# Nanobody variants against a bacterial M48 peptidase

The target is a bacterial peptidase M48 domain-containing protein.

Target sequence: MAKLIVTTSTDPFARGLDYLYGVRSLALNAEMIDVVEDIDKRIPLCIWIGEHIDGVNQQLEKYLQACHSCFHPWEQPAIEIFAAPLAQSLGIDALCNLQTNPITILIDVGRVVPEDWLLLVVHEYAHAHAGYPGHHEQFARSLAHLCLGLGIPPLTWQPDRESNLRFYPDCRATENPLAFWYGK

Starting nanobody, numbered sequentially: QVQLQESGGGLVQPGGSLRLSCAASGFKISLGDVSWVRQAPGEGREWVSSIDVPGNSIYYADSVKGRFTIARDNVKNTLYLLMDSLKSDDTAVYYCAKPKSVGLFGGGFAYWGQGTQVTVSS

The predicted pose of the binder on its target:
């Protein structure tokens, strides 16, 4: 369940607006969340979020729980996951904020086709599980373990390959990332 | 669209210094992880250094620690690599690279520059 924002309003716009600013407060920098300055586009975006974001986040939470299930409870980092429209100026599909407690994962579900959302979640979970930088081999081990546990074709882990072939999963991009956020 | 363009390479004697620059466009360097990667002749690509958005954390490969310094200028949207005490082993094409994810570097690179040649003659 999305527990980020609690409002007494039944108005989808108010819920969507509260949600948007809530995820903005969980990003590494406020500029990372696209709050859509154009009012003609912000209104339908907030309404769509207010009506539908719980369903989207339930799907992301299922993927998060699948990732947790690959590890013993004491190895599982405390994580909350949310869909969020990420600013175009970032050039990214997802982020993991290790500075929040619990750790925050934000996924721009509008940037990648729904069939590949699990791959994004797995990738960000591996960041959360590996922890702070200086443990690059830990990221590769965490990712390989997740792939084995989830039945995803295993990524090759090798020390020299980590240096030369660190690459983002081959996720299929959407044509218009922001269009998802209006229900189109 | 994300673009990265390196410059500042050249020929230098052992023990010398160089400063590489990476001009970024299509994203804000203050909001994204960016790394230096190098490729020596006939070799695979080797990660050199990264600057990570959370807490502005900085990381170096063991082979360059204490000799290289990574920095960024958010106003110019430019990443730098200051290389001191250069050795012949540092001869390589140097690339800047950017992932499609933020949180920690190490998740792979989606965008690469054209590279700049550094040659340390013995």

All structures and binding effects described here are computed, not measured.

## Trial 1: valine in place of both Gly103 and Leu104

Two valines in the binder's CDR3 reduce predicted binding. In the parent sequence, Gly103 grazes target Cys96, while Leu104 lies against target Leu98, Tyr132 and Pro133 and hydrogen-bonds through its backbone to His127. The variant cannot be placed reliably. Branched valines may restrict the loop, but neither replacement can be blamed alone.

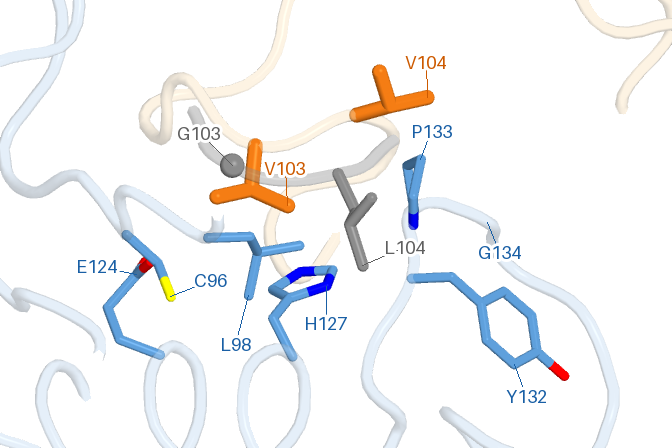
Valine in place of Gly103 and Leu104 (old side chains gray, new orange), with target residues including Cys96, Leu98 and His127 in blue. Throughout, dashed lines are the polar contacts of just the one model drawn; the text goes by what most predictions agree on, which may be fewer bonds.

## Trial 2: threonine in place of Phe27, glutamate in place of Gly55

Computed binding goes down with this pair of CDR1 and CDR2 replacements. Phe27 lightly touches target Ser89 and Leu90, and Gly55 has no consistent partner. These sparse contacts, with no dependable model of the variant, leave the loss unexplained.

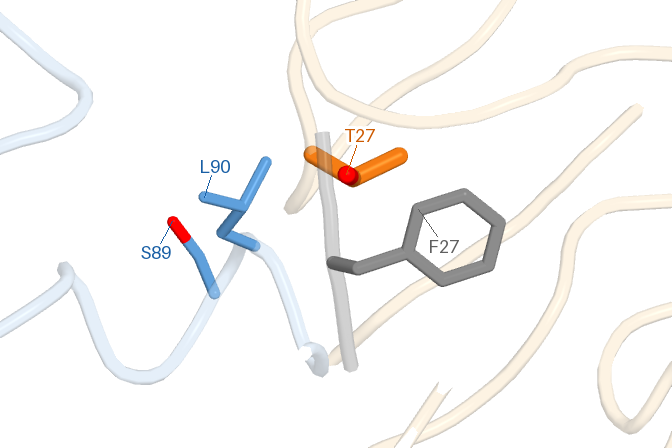
Threonine in place of Phe27, with target Ser89 and Leu90.

## Trial 3: lysine in place of Val102

Lysine at this CDR3 position makes a poorer predicted binder. Val102 rests against target Ile92 and Leu95 and forms backbone hydrogen bonds with the target strand at Ala94 and Cys96. The variant's placement is uncertain, but a long, charged side chain probably suits this nonpolar site badly.

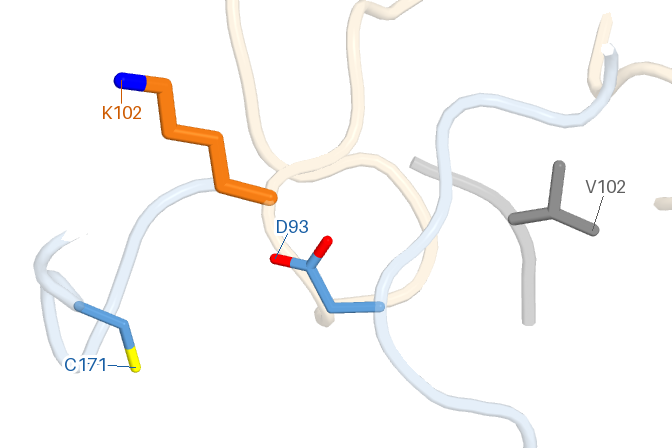
Lysine in place of Val102, parent superimposed, with target Asp93 and Cys171.

## Trial 4: arginine in place of Val102

With arginine at the same position, predicted binding is again reduced. No reliable arrangement replaces valine's packing and strand pairing, which supports the inference that length and positive charge are unwelcome here.

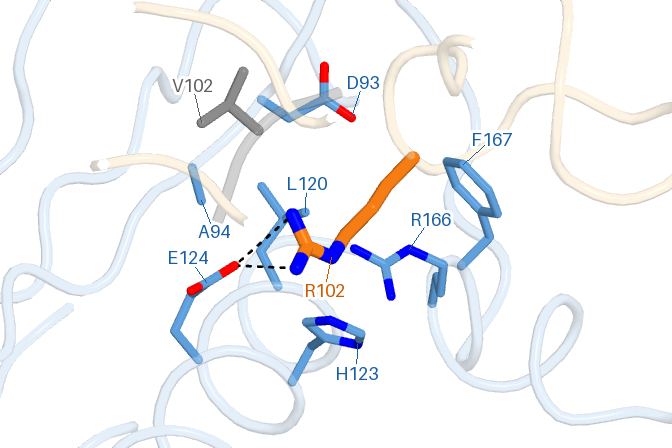
Arginine in place of Val102, parent superimposed, with target Asp93, His123 and Glu124.

## Trial 5: valine in place of Leu31

Shortening this CDR1 side chain lowers computed binding, so the starting nanobody remains the parent sequence. Leu31 sits against target Leu90. Valine is also nonpolar but may not reach as far, although its model is too uncertain to show this.

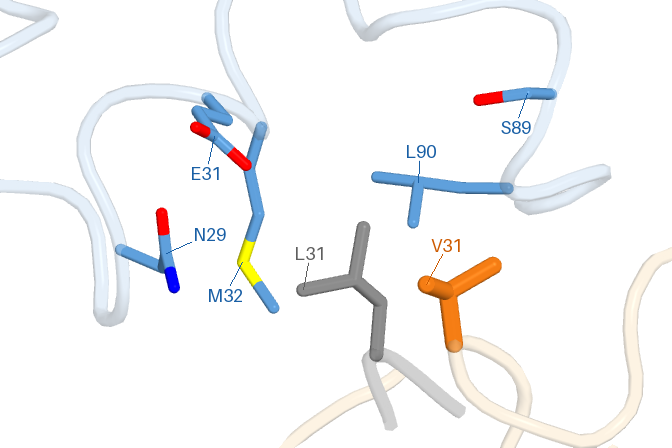
Valine in place of Leu31, with target Asn29, Met32 and Leu90.

## Trial 6: glutamine in place of Pro54, serine in place of Leu104

This CDR2 and CDR3 variant is a much better predicted binder, and both replacements enter the parent sequence. Gln54 keeps proline's contact with target Leu28, reaches Leu98, and hydrogen-bonds to the target backbone at Cys96 and Leu98. Ser104 gives up leucine's packing but retains the backbone bond to target His127.

Glutamine offers hydrogen bonds that proline cannot make, and the smaller serine may leave it room beside target Leu98. Their separate contributions are unknown.

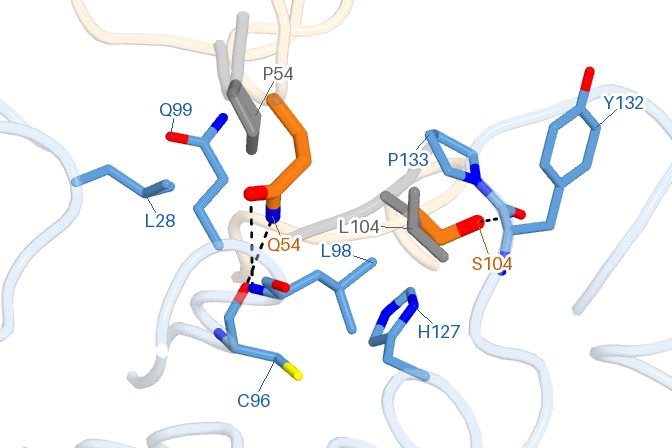
Glutamine in place of Pro54 and serine in place of Leu104, with target Leu28, Cys96, Leu98 and His127.

## Trial 7: histidine in place of Tyr111

Computed binding goes down sharply with histidine at the end of CDR3. Tyr111 only brushes target Gly91 and Arg111, and the variant has no trustworthy placement. Such light contacts do not account for so large a loss.

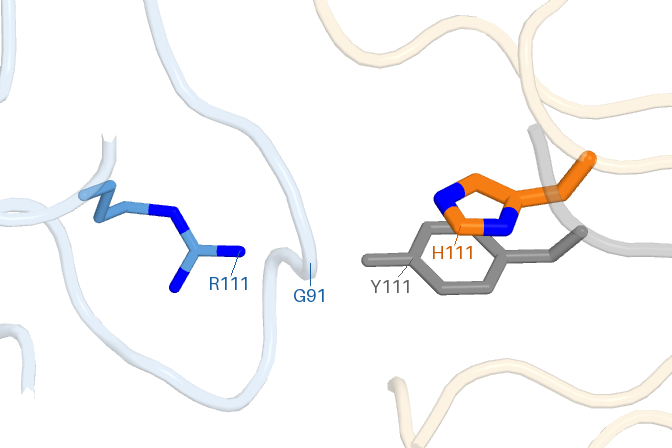
Histidine in place of Tyr111, with target Gly91 and Arg111.

## Trial 8: tyrosine in place of Val102

Tyrosine in this CDR3 position greatly reduces predicted binding. The parent's valine meets target Ile92 and pairs with the backbone of Ala94 and Cys96, whereas the variant's binding geometry is unresolved. Because tyrosine is uncharged, excess size is a likelier common explanation for all three losses here.

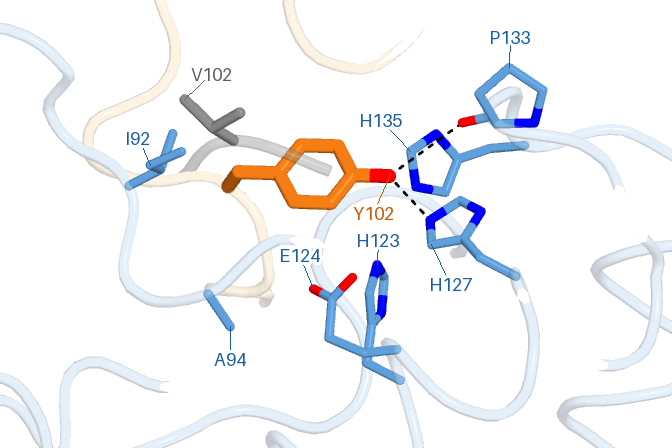
Tyrosine in place of Val102, parent superimposed, with target Ile92, Ala94 and His123.

## Trial 9: alanine in place of Phe109

Removing this CDR3 ring gives a far poorer predicted binder. Phe109 has no persistent target contact in the current parent sequence, and the alanine variant cannot be positioned with confidence. The contacts offer no explanation, though the ring might support the loop's shape.

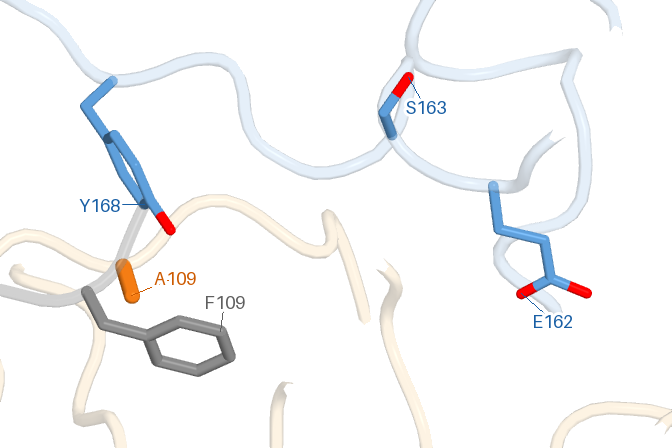
Alanine in place of Phe109, with target Glu162, Ser163 and Tyr168.

## Trial 10: serine in place of Pro99

Predicted binding is improved by serine near the start of CDR3, and the replacement is kept. Like proline, Ser99 skims target Gly91 and Ile92, and it adds a light touch on Tyr168. Elsewhere, binder Leu31 gains contact with target Met32, binder Gln54 meets target Gln99, and binder Lys98 hydrogen-bonds to the backbone of target Gly91. Releasing proline's constraint may let the loops settle more closely.

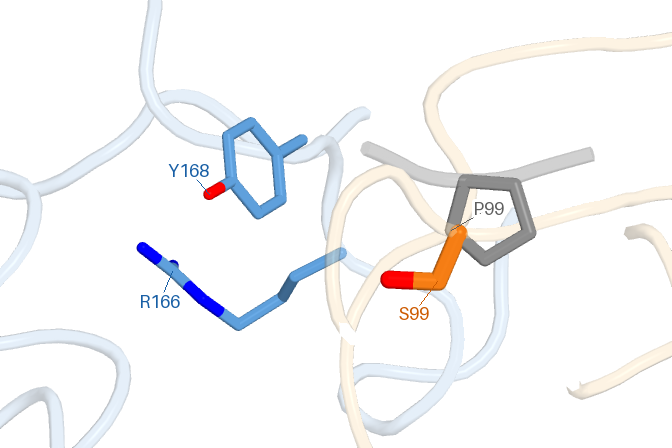
Serine in place of Pro99, with target Arg166 and Tyr168.

## Trial 11: leucine in place of Gly107

With leucine at this CDR3 position, computed binding goes up, and the variant becomes the parent sequence. Gly107 makes only glancing contact with target His127, Phe139 and Arg166. Leu107 nestles against target Leu120, His123 and Pro169 and forms a backbone hydrogen bond with Tyr168, plausibly covering a largely nonpolar patch that glycine cannot.

The binder also shifts. Its Val2 and Phe27 now press against target Ser89, and its Trp47 against target Glu162. It loses the recently gained Leu31 and Lys98 contacts, along with that between its Val37 and target Leu165.

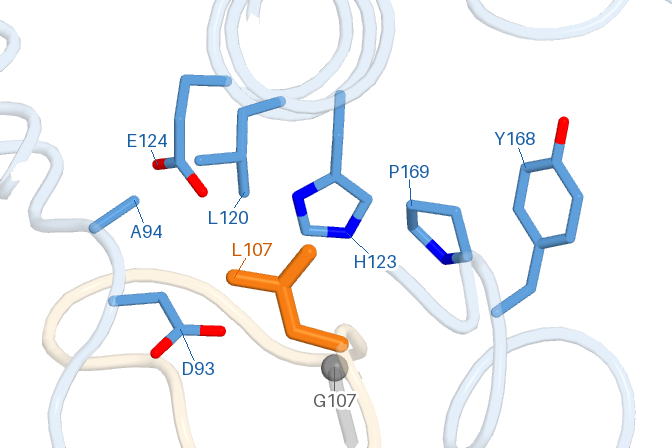
Leucine in place of Gly107, parent superimposed, with target Leu120, His123, Tyr168 and Pro169.

## Trial 12: lysine in place of Tyr59

This CDR2 replacement makes a much poorer predicted binder. Tyr59 lightly contacts target Tyr132, Pro133 and Arg166, while Lys59 grazes target Gly134 and His136. The binder moves, separating its Val2 from target Ser89 and its Trp47 from target Ser163. New hydrogen bonds to target Glu124 and His127 apparently do not compensate.

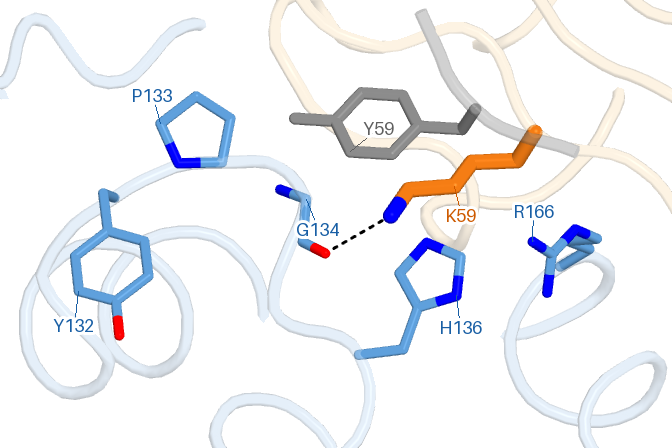
Lysine in place of Tyr59, with target Tyr132, Pro133, Gly134 and His136.

## Trial 13: glutamine in place of Leu107

Predicted binding is strongly reduced with glutamine here in CDR3. Leucine's contacts with target Leu120, His123, Tyr168 and Pro169 give way to packing against His136 and Phe139 and a hydrogen bond to His136. The binder shifts and loses contacts with target Ser89 and Glu162. A polar amide seems a poor match for the patch that leucine covers.

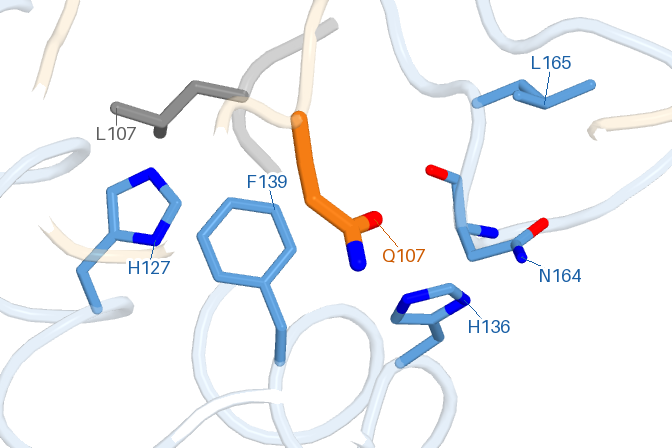
Glutamine in place of Leu107, parent superimposed, with target His127, His136 and Phe139.

## Trial 14: aspartate in place of Phe27, threonine in place of Ser50

Together, these CDR1 and CDR2 replacements send computed binding far down. Phe27 lies against target Ser89 and Leu90, and Ser50 just reaches target Arg166. No convincing complex emerges for the variant. Exchanging a packed ring for a charge could be costly, but threonine may also contribute.

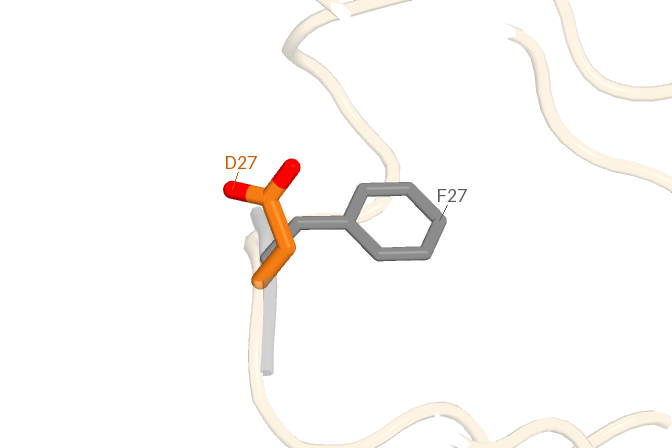
Aspartate in place of Phe27, parent superimposed, with no target residue near enough to draw.

## Trial 15: alanine in place of Gly26

One added methyl group in CDR1 yields a far poorer predicted binder. Both residues merely brush target Ser89, so the local contact does not explain it. The binder shifts, however, losing the Val2, Phe27 and Trp47 contacts gained in trial 11 while picking up others at target Glu124, His136 and Tyr168. Glycine may permit a backbone turn that alanine resists.

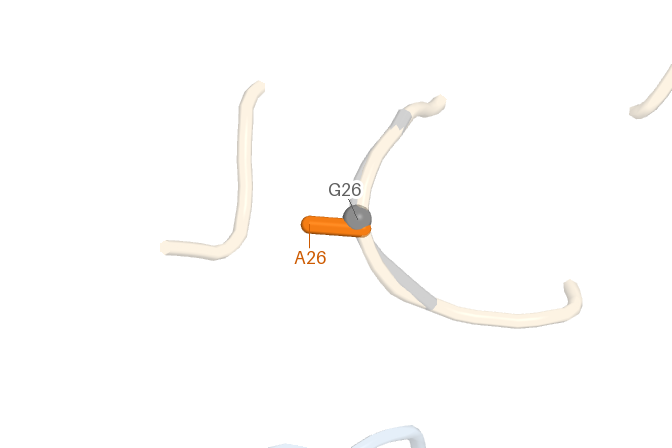
Alanine in place of Gly26, parent superimposed, with no target residue within drawing range.

## Trial 16: tyrosine in place of Lys100, methionine in place of Gly103

Predicted binding is greatly reduced by this CDR3 pair. Lys100 lies against target Asp93 and pairs with its backbone, while Gly103 skims target Leu28 and Cys96. The variant has no reliable placement. Added bulk may disrupt the strand pairing, though neither replacement is tested alone.

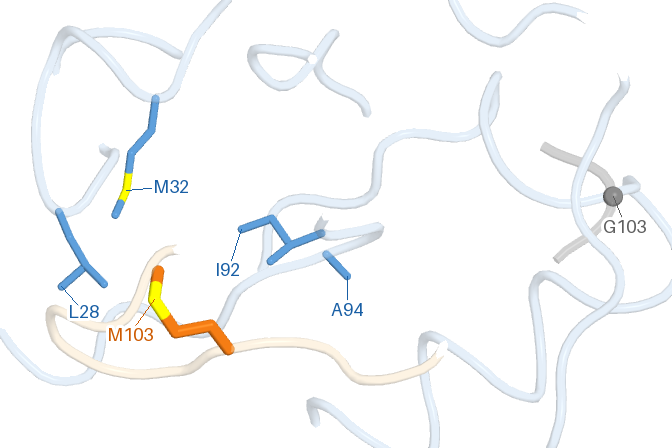
Methionine in place of Gly103, parent superimposed, with target Leu28, Met32, Ile92 and Ala94.

## The resulting design

The best design comes from trial 11. Carrying Gln54, Ser99, Ser104 and Leu107, it is a much better predicted binder than the start and has a confidently modelled interface.

Final sequence: QVQLQESGGGLVQPGGSLRLSCAASGFKISLGDVSWVRQAPGEGREWVSSIDVQGNSIYYADSVKGRFTIARDNVKNTLYLLMDSLKSDDTAVYYCAKSKSVGSFGLGFAYWGQGTQVTVSS

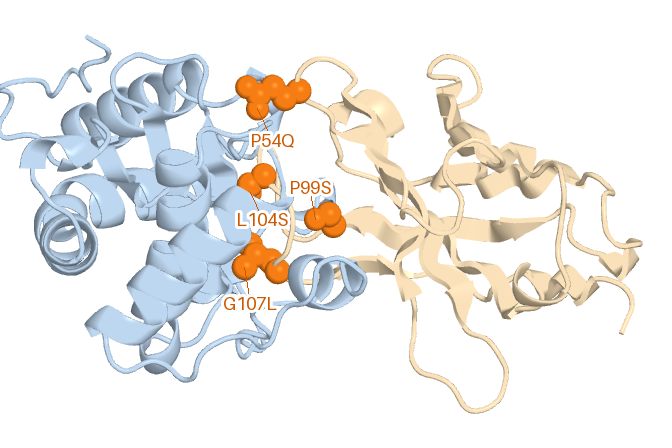
The final complex, with the target pale blue, the binder pale orange and the replaced side chains as orange spheres.

## What this target wants

The predictions favor a CDR3 whose Lys100 and Val102 pair with the target backbone at Asp93, Ala94 and Cys96. They prefer compact, nonpolar valine at binder position 102, serine over proline at 99, and leucine at 107 to cover target Leu120, His123 and Pro169. Polar Gln54 and small Ser104 are favored as a pair. In the final model, binder Phe27 and Leu31 cover target Leu90, while the binder's aromatic Trp47, Phe105, Phe109 and Tyr111 extend the interface.

The predictions argue against large side chains at binder position 102, glutamine at 107, valine at 31 and alanine at 26. They also favor keeping Tyr59, Phe109 and Tyr111, even when their contacts look minor. Replacing Phe27 or Gly103 appears risky too, although that evidence comes only from paired replacements.